# Nanobody design review: a bacterial TfoX/Sxy family protein

Target, a bacterial TfoX/Sxy family protein: MKDGSLEDLPNIGHNLVRKLEDVGILKSEDLLQKGSRAAFMLIRSSDPGACIDMLYALEGAVRGIRWHGLGDEDKQSLRQFYQSIEKSDPDE

Starting nanobody, numbered sequentially along the chain: QVQLQESGGGLVQAGGSLRLSCVASGRITDGILMVWFRQAPGKERKFVAAIYGEETFYAESVKGRFTISRDNAKNTVHLQMNSLKPEDTAVYYCHSTRFRTRKVYWGKGTQVTVSS

Here is the predicted structure of the unmutated complex.
Amino acid sequence: MKDGSLEDLPNIGHNLVRKLEDVGILKSEDLLQKGSRAAFMLIRSSDPGACIDMLYALEGAVRGIRWHGLGDEDKQSLRQFYQSIEKSDPDE
Amino acid sequence: QVQLQESGGGLVQAGGSLRLSCVASGRITDGILMVWFRQAPGKERKFVAAIYGEETFYAESVKGRFTISRDNAKNTVHLQMNSLKPEDTAVYYCHSTRFRTRKVYWGKGTQVTVSS
Repeated sequence: MKDGSLEDLPNIGHNLVRKLEDVGILKSEDLLQKGSRAAFMLIRSSDPGACIDMLYALEGAVRGIRWHGLGDEDKQSLRQFYQSIEKSDPDE
Repeated sequence: QVQLQESGGGLVQAGGSLRLSCVASGRITDGILMVWFRQAPGKERKFVAAIYGEETFYAESVKGRFTISRDNAKNTVHLQMNSLKPEDTAVYYCHSTRFRTRKVYWGKGTQVTVSS
């Protein structure tokens, strides 16, 4: 059965589809099941240039909204996650 | 600098098992994402499995057959590969990324060949 394409989700363009596929996230249900945080962490493993805007894009996609529809508290929560994975580096 | 070295590859018949190991020169903590990728001849490198803390992630093609684990005391990550198929034939690479510095580390790879 053909499930929803990643490109059908908001904020998910051709380049982000490729990055998701590179880490085994092939369909929209896969992204929804993993969530934005896990997906971002996995993409960062193959794309060290991935930044906070991509995390916002992924969260918007999971929620079915354009990413600038995310509220300030939601963005702050995502920034805290982003900072927490950087803080866990052994050189901290 | 982190150096990663894989071992445990080899030739195995379909249905068989192999256990890959990746030893890191630096300390591996729960806060470090460790990843296995594989690359078949003429293909792009593909994600296989990852471990972060106690959380594990698998490509759909290996779910239920492969198990990633970490032994922080030995600075080692393992990939237990069961029920191997010819399409699992590839060079398997151990990989680590430092999130804050964005530095990326790759091992040299270990060949896995699954004969039918």

All structures and binding outcomes here are computer predictions rather than measurements.

## 1. F99→L and R102→K

In a word, the prediction for F99→L with R102→K was worse than for the starting design, which remained the parent sequence (the best so far). Both positions lay in CDR3. F99 had rested against target M41, R44, I85 and E86, while R102 had hydrogen-bonded to target Y82 and the backbone of G49. The variant could not be placed reliably on the target. Losing either the flat ring or the branched guanidinium group could have been responsible.

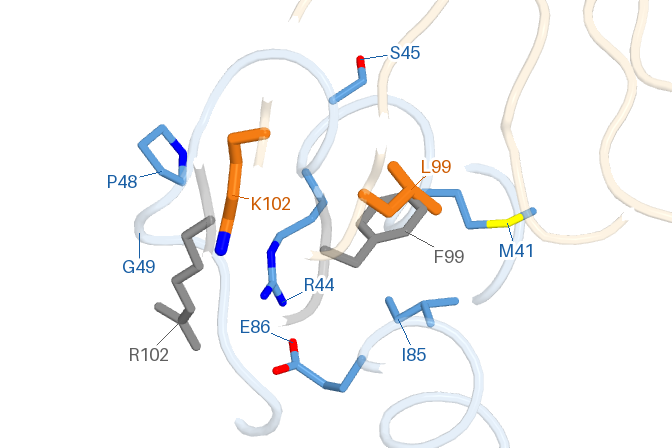
F99→L and R102→K near target M41, R44, G49, I85 and E86, with old side chains in gray, new ones in orange and target residues in blue. In every panel, a dashed line is a polar contact in that particular model; only those that persist from model to model count as bonds in the text.

## 2. F57→Y

With F57→Y in the binder, predicted affinity rose. This CDR2 ring lay against target A38, M41 and L42, a hydrophobic stretch of helix, both before and after. The added hydroxyl found no partner, so the contacts did not explain the gain. Y57 entered the parent sequence.

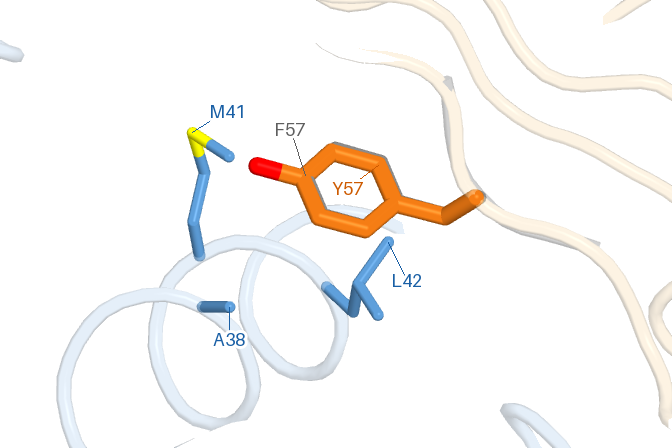
F57→Y beside target A38, M41 and L42.

## 3. R98→K and R102→D

The expected effect of R98→K with R102→D was much weaker binding, and both were dropped. In CDR3, R98 had touched target D89 and P90, and R102 had hydrogen-bonded to target Y82 and the P48 backbone. No dependable pose emerged. Aspartate might have seemed a better neighbor for the target's positive R44, but it is short and cannot donate hydrogen bonds as arginine does. Its share of the loss could not be separated from that of K98.

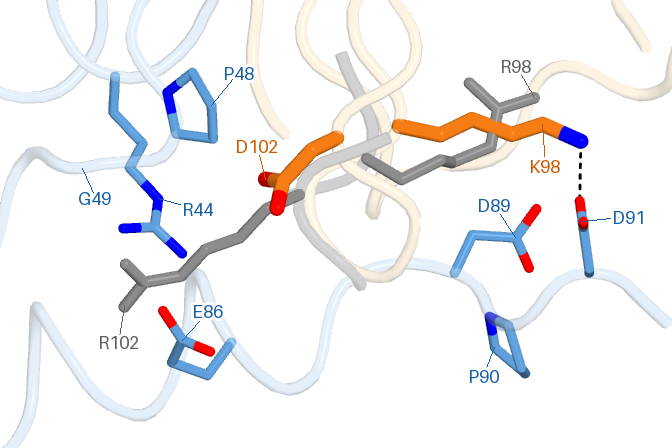
R98→K and R102→D near target R44, P48, D89 and P90.

## 4. L33→I and F99→M

The computed verdict on L33→I with F99→M was far worse, leaving the parent sequence unchanged. L33 in CDR1 had contacted target M41 and S45, and F99 had met M41 as well. Both replacements were hydrophobic, yet the model settled on no convincing complex. Side-chain shape probably mattered around M41, though either edit could have done the damage.

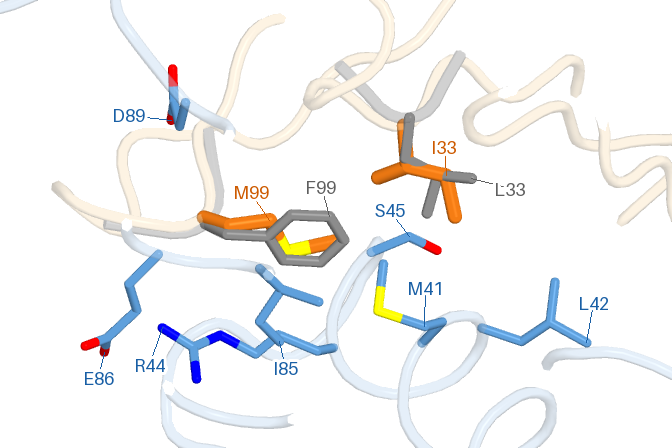
L33→I and F99→M around target M41, R44, S45 and I85.

## 5. G31→L and T97→Q

When G31→L and T97→Q went in, predicted affinity fell sharply, and neither was kept. The backbone of G31 in CDR1 had hydrogen-bonded to target S88. T97 in CDR3 had sat against target S45 and bonded to its backbone. Both edits enlarged small residues close to the target, so crowding was plausible, but there was no trustworthy pose in which to check.

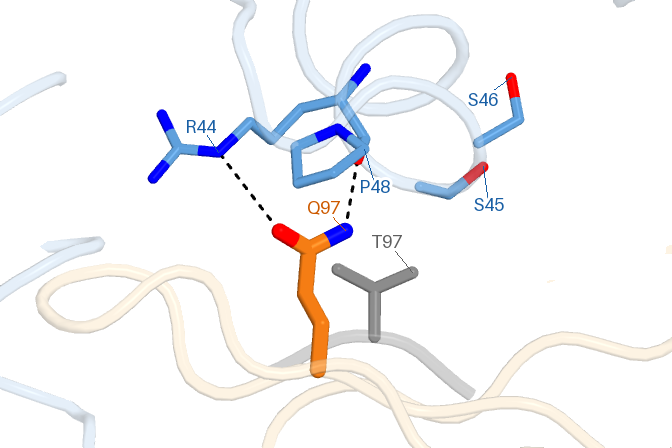
T97→Q near target R44, S45, S46 and P48.

## 6. R27→N

R27→N was expected to make binding neither stronger nor weaker. In CDR1, arginine had only grazed target P90, whereas asparagine settled against it. Binder R102 also picked up a hydrogen bond to the target's G49 backbone. These adjustments brought no clear benefit, and the parent sequence kept R27.

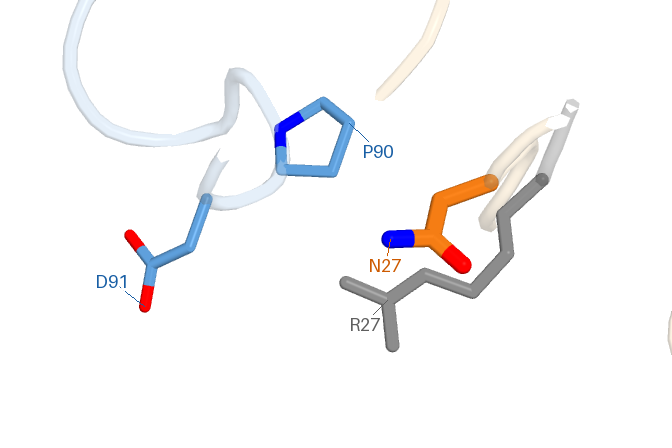
R27→N beside target P90 and D91.

## 7. E54→G

The prediction for E54→G came out neutral. Neither residue at this CDR2 position made lasting contact with the target, which probably explained why a whole charged side chain could go unnoticed. The edit was not carried forward.

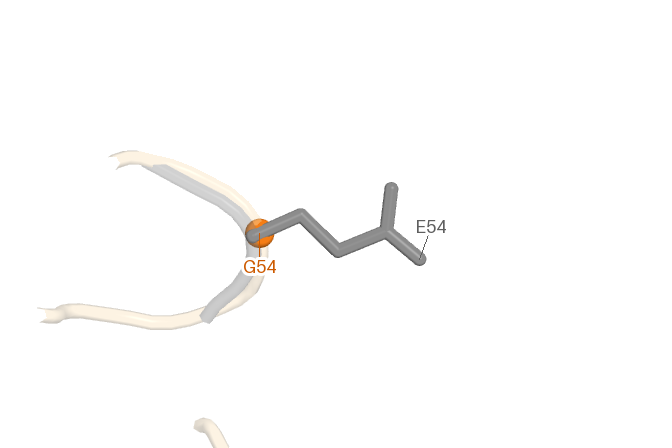
E54→G, with no target residue close enough to draw.

## 8. R100→N

Putting R100→N into the binder lowered predicted affinity steeply, so it was discarded. R100 in CDR3 had lain along target E86, D89 and E92, with a salt bridge to E92 and a hydrogen bond from its own backbone to D89. The variant had no reliable pose. Asparagine removed both charge and bulk, and this step alone could not show which mattered.

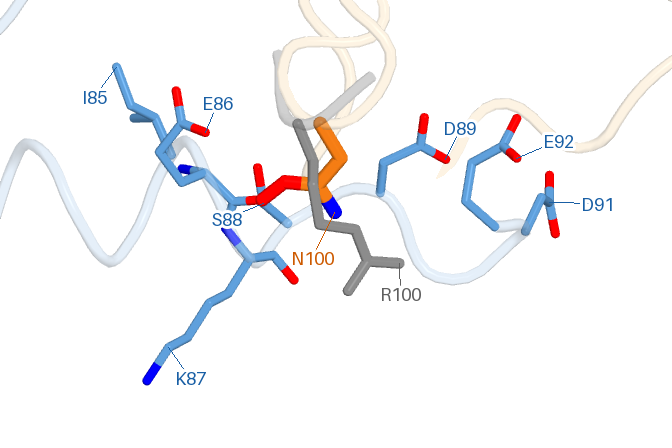
R100→N near target E86, D89 and E92.

## 9. L33→F

The modelled effect of L33→F was weaker binding, and L33 stayed. Leucine had fitted against target M41 and S45, while the phenylalanine variant could not be positioned with confidence. A rigid ring may have been too large for that space, suggesting that hydrophobicity alone was not enough at this CDR1 position.

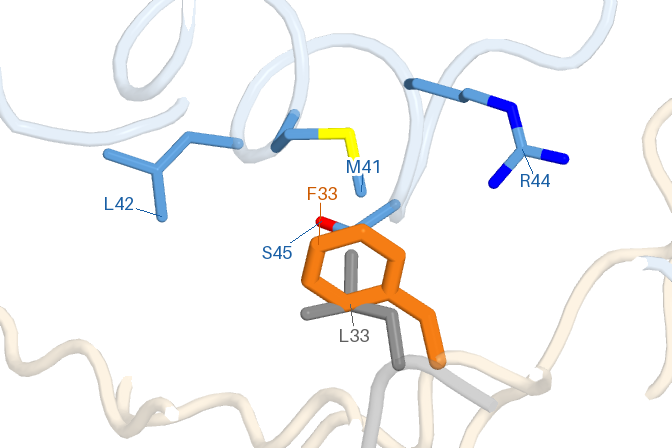
L33→F near target M41, L42 and S45.

## 10. Y57→D

In short, Y57→D was predicted to be far worse, and it was rejected. Tyrosine had covered target A38, M41 and L42, but aspartate yielded no credible complex. A short, charged side chain would cover little of that nonpolar patch and be costly to shield from water, which likely explained why it failed where both aromatic residues had fitted.

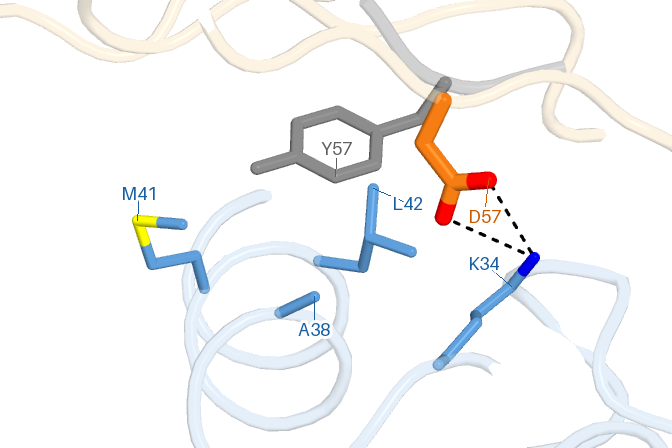
Y57→D near target K34, A38, M41 and L42.

## 11. R100→Y

With R100→Y in place, predicted affinity held about level. Tyrosine gave up the salt bridge to target E92 but still lay against target E86 and D89, and the backbone hydrogen bond to D89 survived. Read alongside step 8, this suggested that position 100 depended more on a large side chain than on positive charge. The parent sequence retained R100.

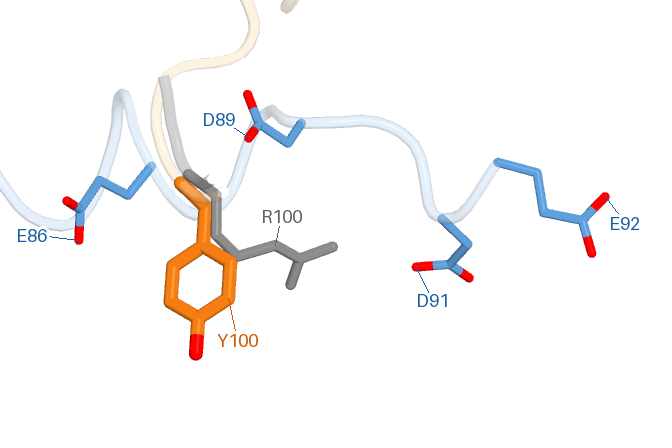
R100→Y beside target E86, D89 and E92.

## 12. G53→R

The expected result of G53→R was stronger binding. Glycine at this CDR2 position had made no persistent contact, and arginine only brushed target S84 and S88. Such light contact did not readily account for the gain, though a change in the loop's preferred shape might have contributed. R53 joined Y57 in the parent sequence.

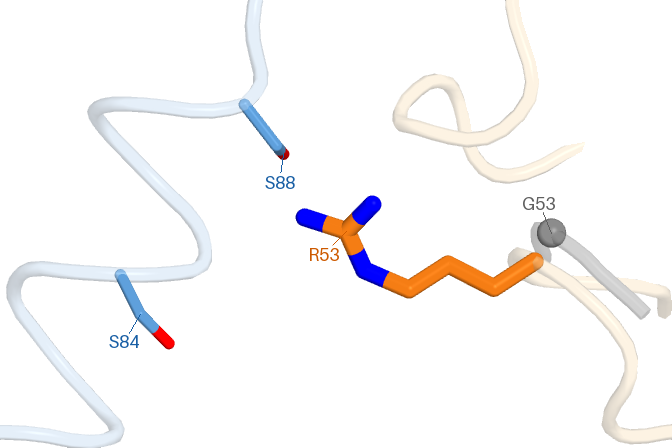
G53→R near target S84 and S88.

## 13. Y52→K and R102→G

The model's verdict on Y52→K with R102→G was far worse, and neither was adopted. In CDR2, lysine kept the tyrosine's contact with target M41 and its hydrogen bond to S88, but no longer reached I85. Glycine at 102 only skimmed target P48, giving up the arginine's bonds to target Y82 and the P48 and G49 backbone.

Binder F99 also shifted from target M41 toward S45. New hydrogen bonds, from binder Y58 to target K34 and from binder R100 to target E86, evidently did not compensate. Either edit could have driven the decline.

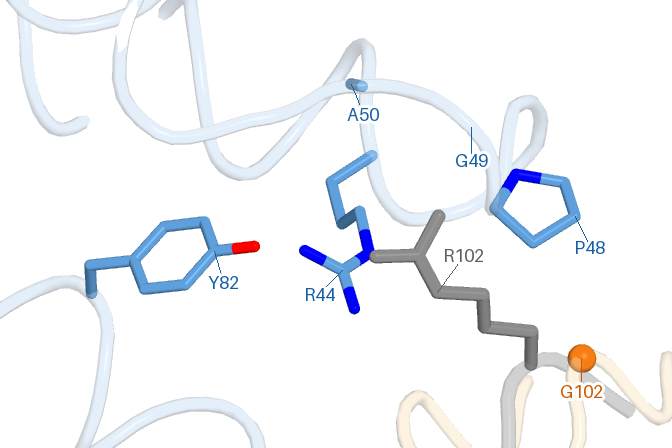
R102→G near target R44, P48, G49 and Y82.

## 14. T97→I

Once T97→I was introduced, predicted affinity fell, so threonine stayed. T97 had rested on target S45, whereas isoleucine leaned on target R44 and P48 instead. A small, polar residue seemed to suit this spot beside the helix better, a reading also compatible with the paired glutamine edit in step 5.

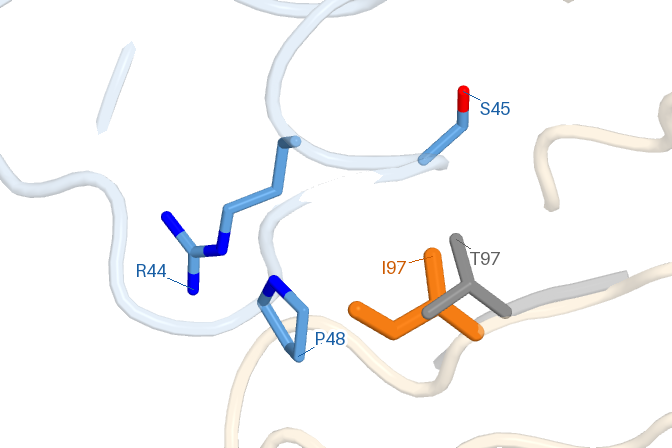
T97→I beside target R44, S45 and P48.

## 15. H95→Q and V104→I

The predicted effect of H95→Q with V104→I was much stronger binding, and both CDR3 edits entered the parent sequence. Glutamine preserved the histidine's hydrogen bond to the target's S45 backbone, though it no longer pressed against that residue. Valine had scarcely reached target P48, while the longer isoleucine nestled against both P48 and S45.

Nearby, binder T97 gained contact with target R44, and binder R98 formed a salt bridge with target D89 and met E92. Binder I32 left target P90, and binder R102 stopped resting on P48. The loop appeared to have found a better seat, but neither edit was tested alone.

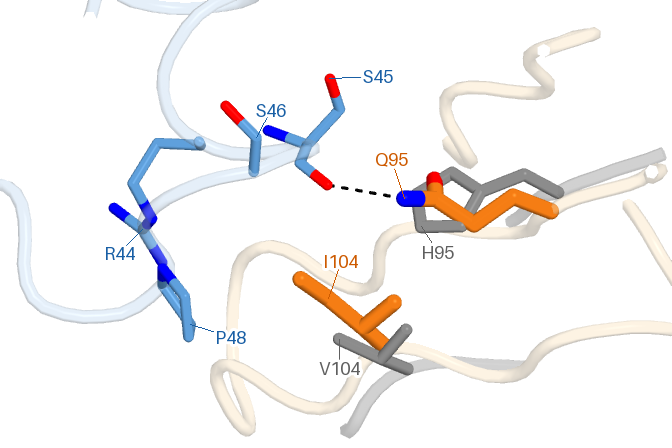
H95→Q and V104→I around target R44, S45, S46 and P48.

## 16. R98→G

Put simply, R98→G was predicted to be worse, and it was set aside. Arginine had lain against target D89 and E92 and formed a salt bridge with D89, which glycine hardly touched. Binder T101 and Y105 lost their hydrogen bonds to target E92, and binder F99 lost target E86, although binder I32 regained target P90. R98 probably helped hold this acidic target loop against CDR3.

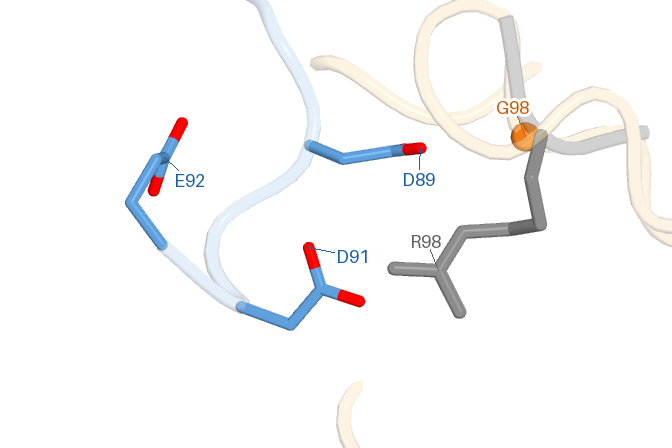
R98→G near target D89, D91 and E92.

## 17. Y57→F and R98→D

With Y57→F and R98→D in the binder, predicted affinity dropped, and the parent sequence stood. Phenylalanine kept target A38 and L42 but lost M41. Aspartate at 98 made no stable contact, as might be expected of a negative charge facing target D89 and E92. Binder Y52 lost its bond to target S88 and binder F99 lost target E86, while binder R27 gained a salt bridge to target D91. Steps 2 and 16 suggested that both edits could have contributed.

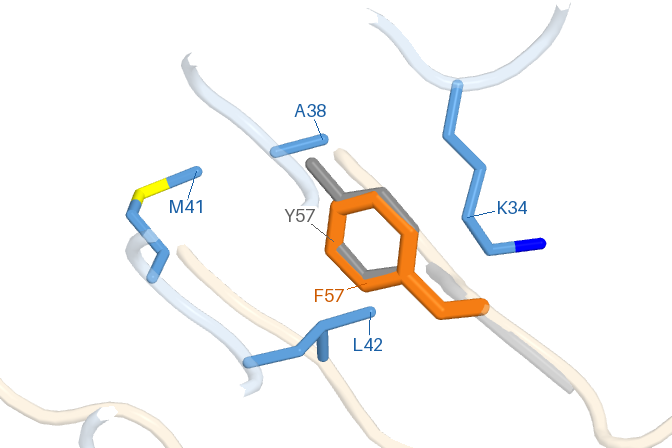
Y57→F beside target A38, M41 and L42.

## 18. Y52→N

The computed effect of Y52→N was much weaker binding, so it was not kept. Tyrosine had spanned target M41 and I85 while hydrogen-bonding to S88, and asparagine retained only M41. In CDR3, binder R98 lost its salt bridge to target D89, and binder T97 lost contact with target R44. Lysine in step 13 had also missed I85, so the ring's breadth probably helped bridge these helical surfaces.

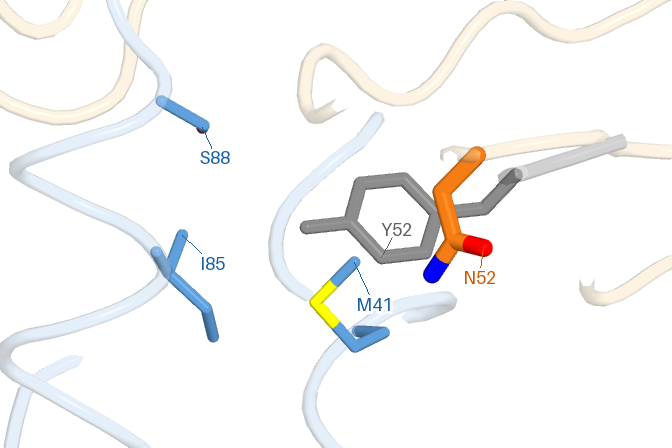
Y52→N near target M41, I85 and S88.

## The best design and what the target wants

The best design came from step 15 and carried G53→R, F57→Y, H95→Q and V104→I. It had a confidently modelled interface and was predicted to bind far better than the start.

Final nanobody: QVQLQESGGGLVQAGGSLRLSCVASGRITDGILMVWFRQAPGKERKFVAAIYREETYYAESVKGRFTISRDNAKNTVHLQMNSLKPEDTAVYYCQSTRFRTRKIYWGKGTQVTVSS

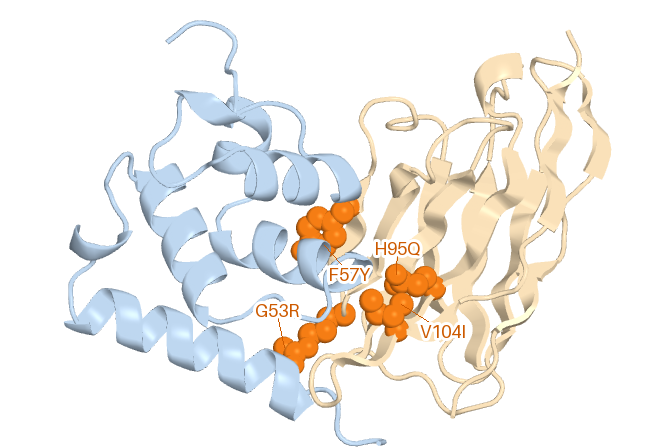
The final complex, with the target in pale blue, the binder in pale orange and side chains that differ from the start as orange spheres.

The predictions favored broad nonpolar coverage of the target's helices around A38, M41, L42 and I85. On the binder, that meant tyrosine at 52 and 57 and leucine at 33, with framework F47 against target V23 and L42. F99 sat centrally in this surface, although it was only ever changed alongside other edits.

Around target R44, S45 and P48, the predictions favored a small threonine at binder position 97 and the pairing of Q95 with I104. Binder R102 hydrogen-bonded to target Y82 and the neighboring loop backbone despite the like charge of R44, and every paired edit that replaced it did worse.

At the target's acidic D89–E92 loop, the preference was for arginine at binder position 98 and a large residue, arginine or tyrosine, at 100, with binder T101 and Y105 bonding to E92. Arginine was also favored at binder position 53, for unclear reasons, while the edits at 27 and 54 made little difference.

The predictions argued against short side chains at binder positions 52, 98 and 100, negative charge facing the hydrophobic patch or the acidic loop, and extra bulk at 33 or 97.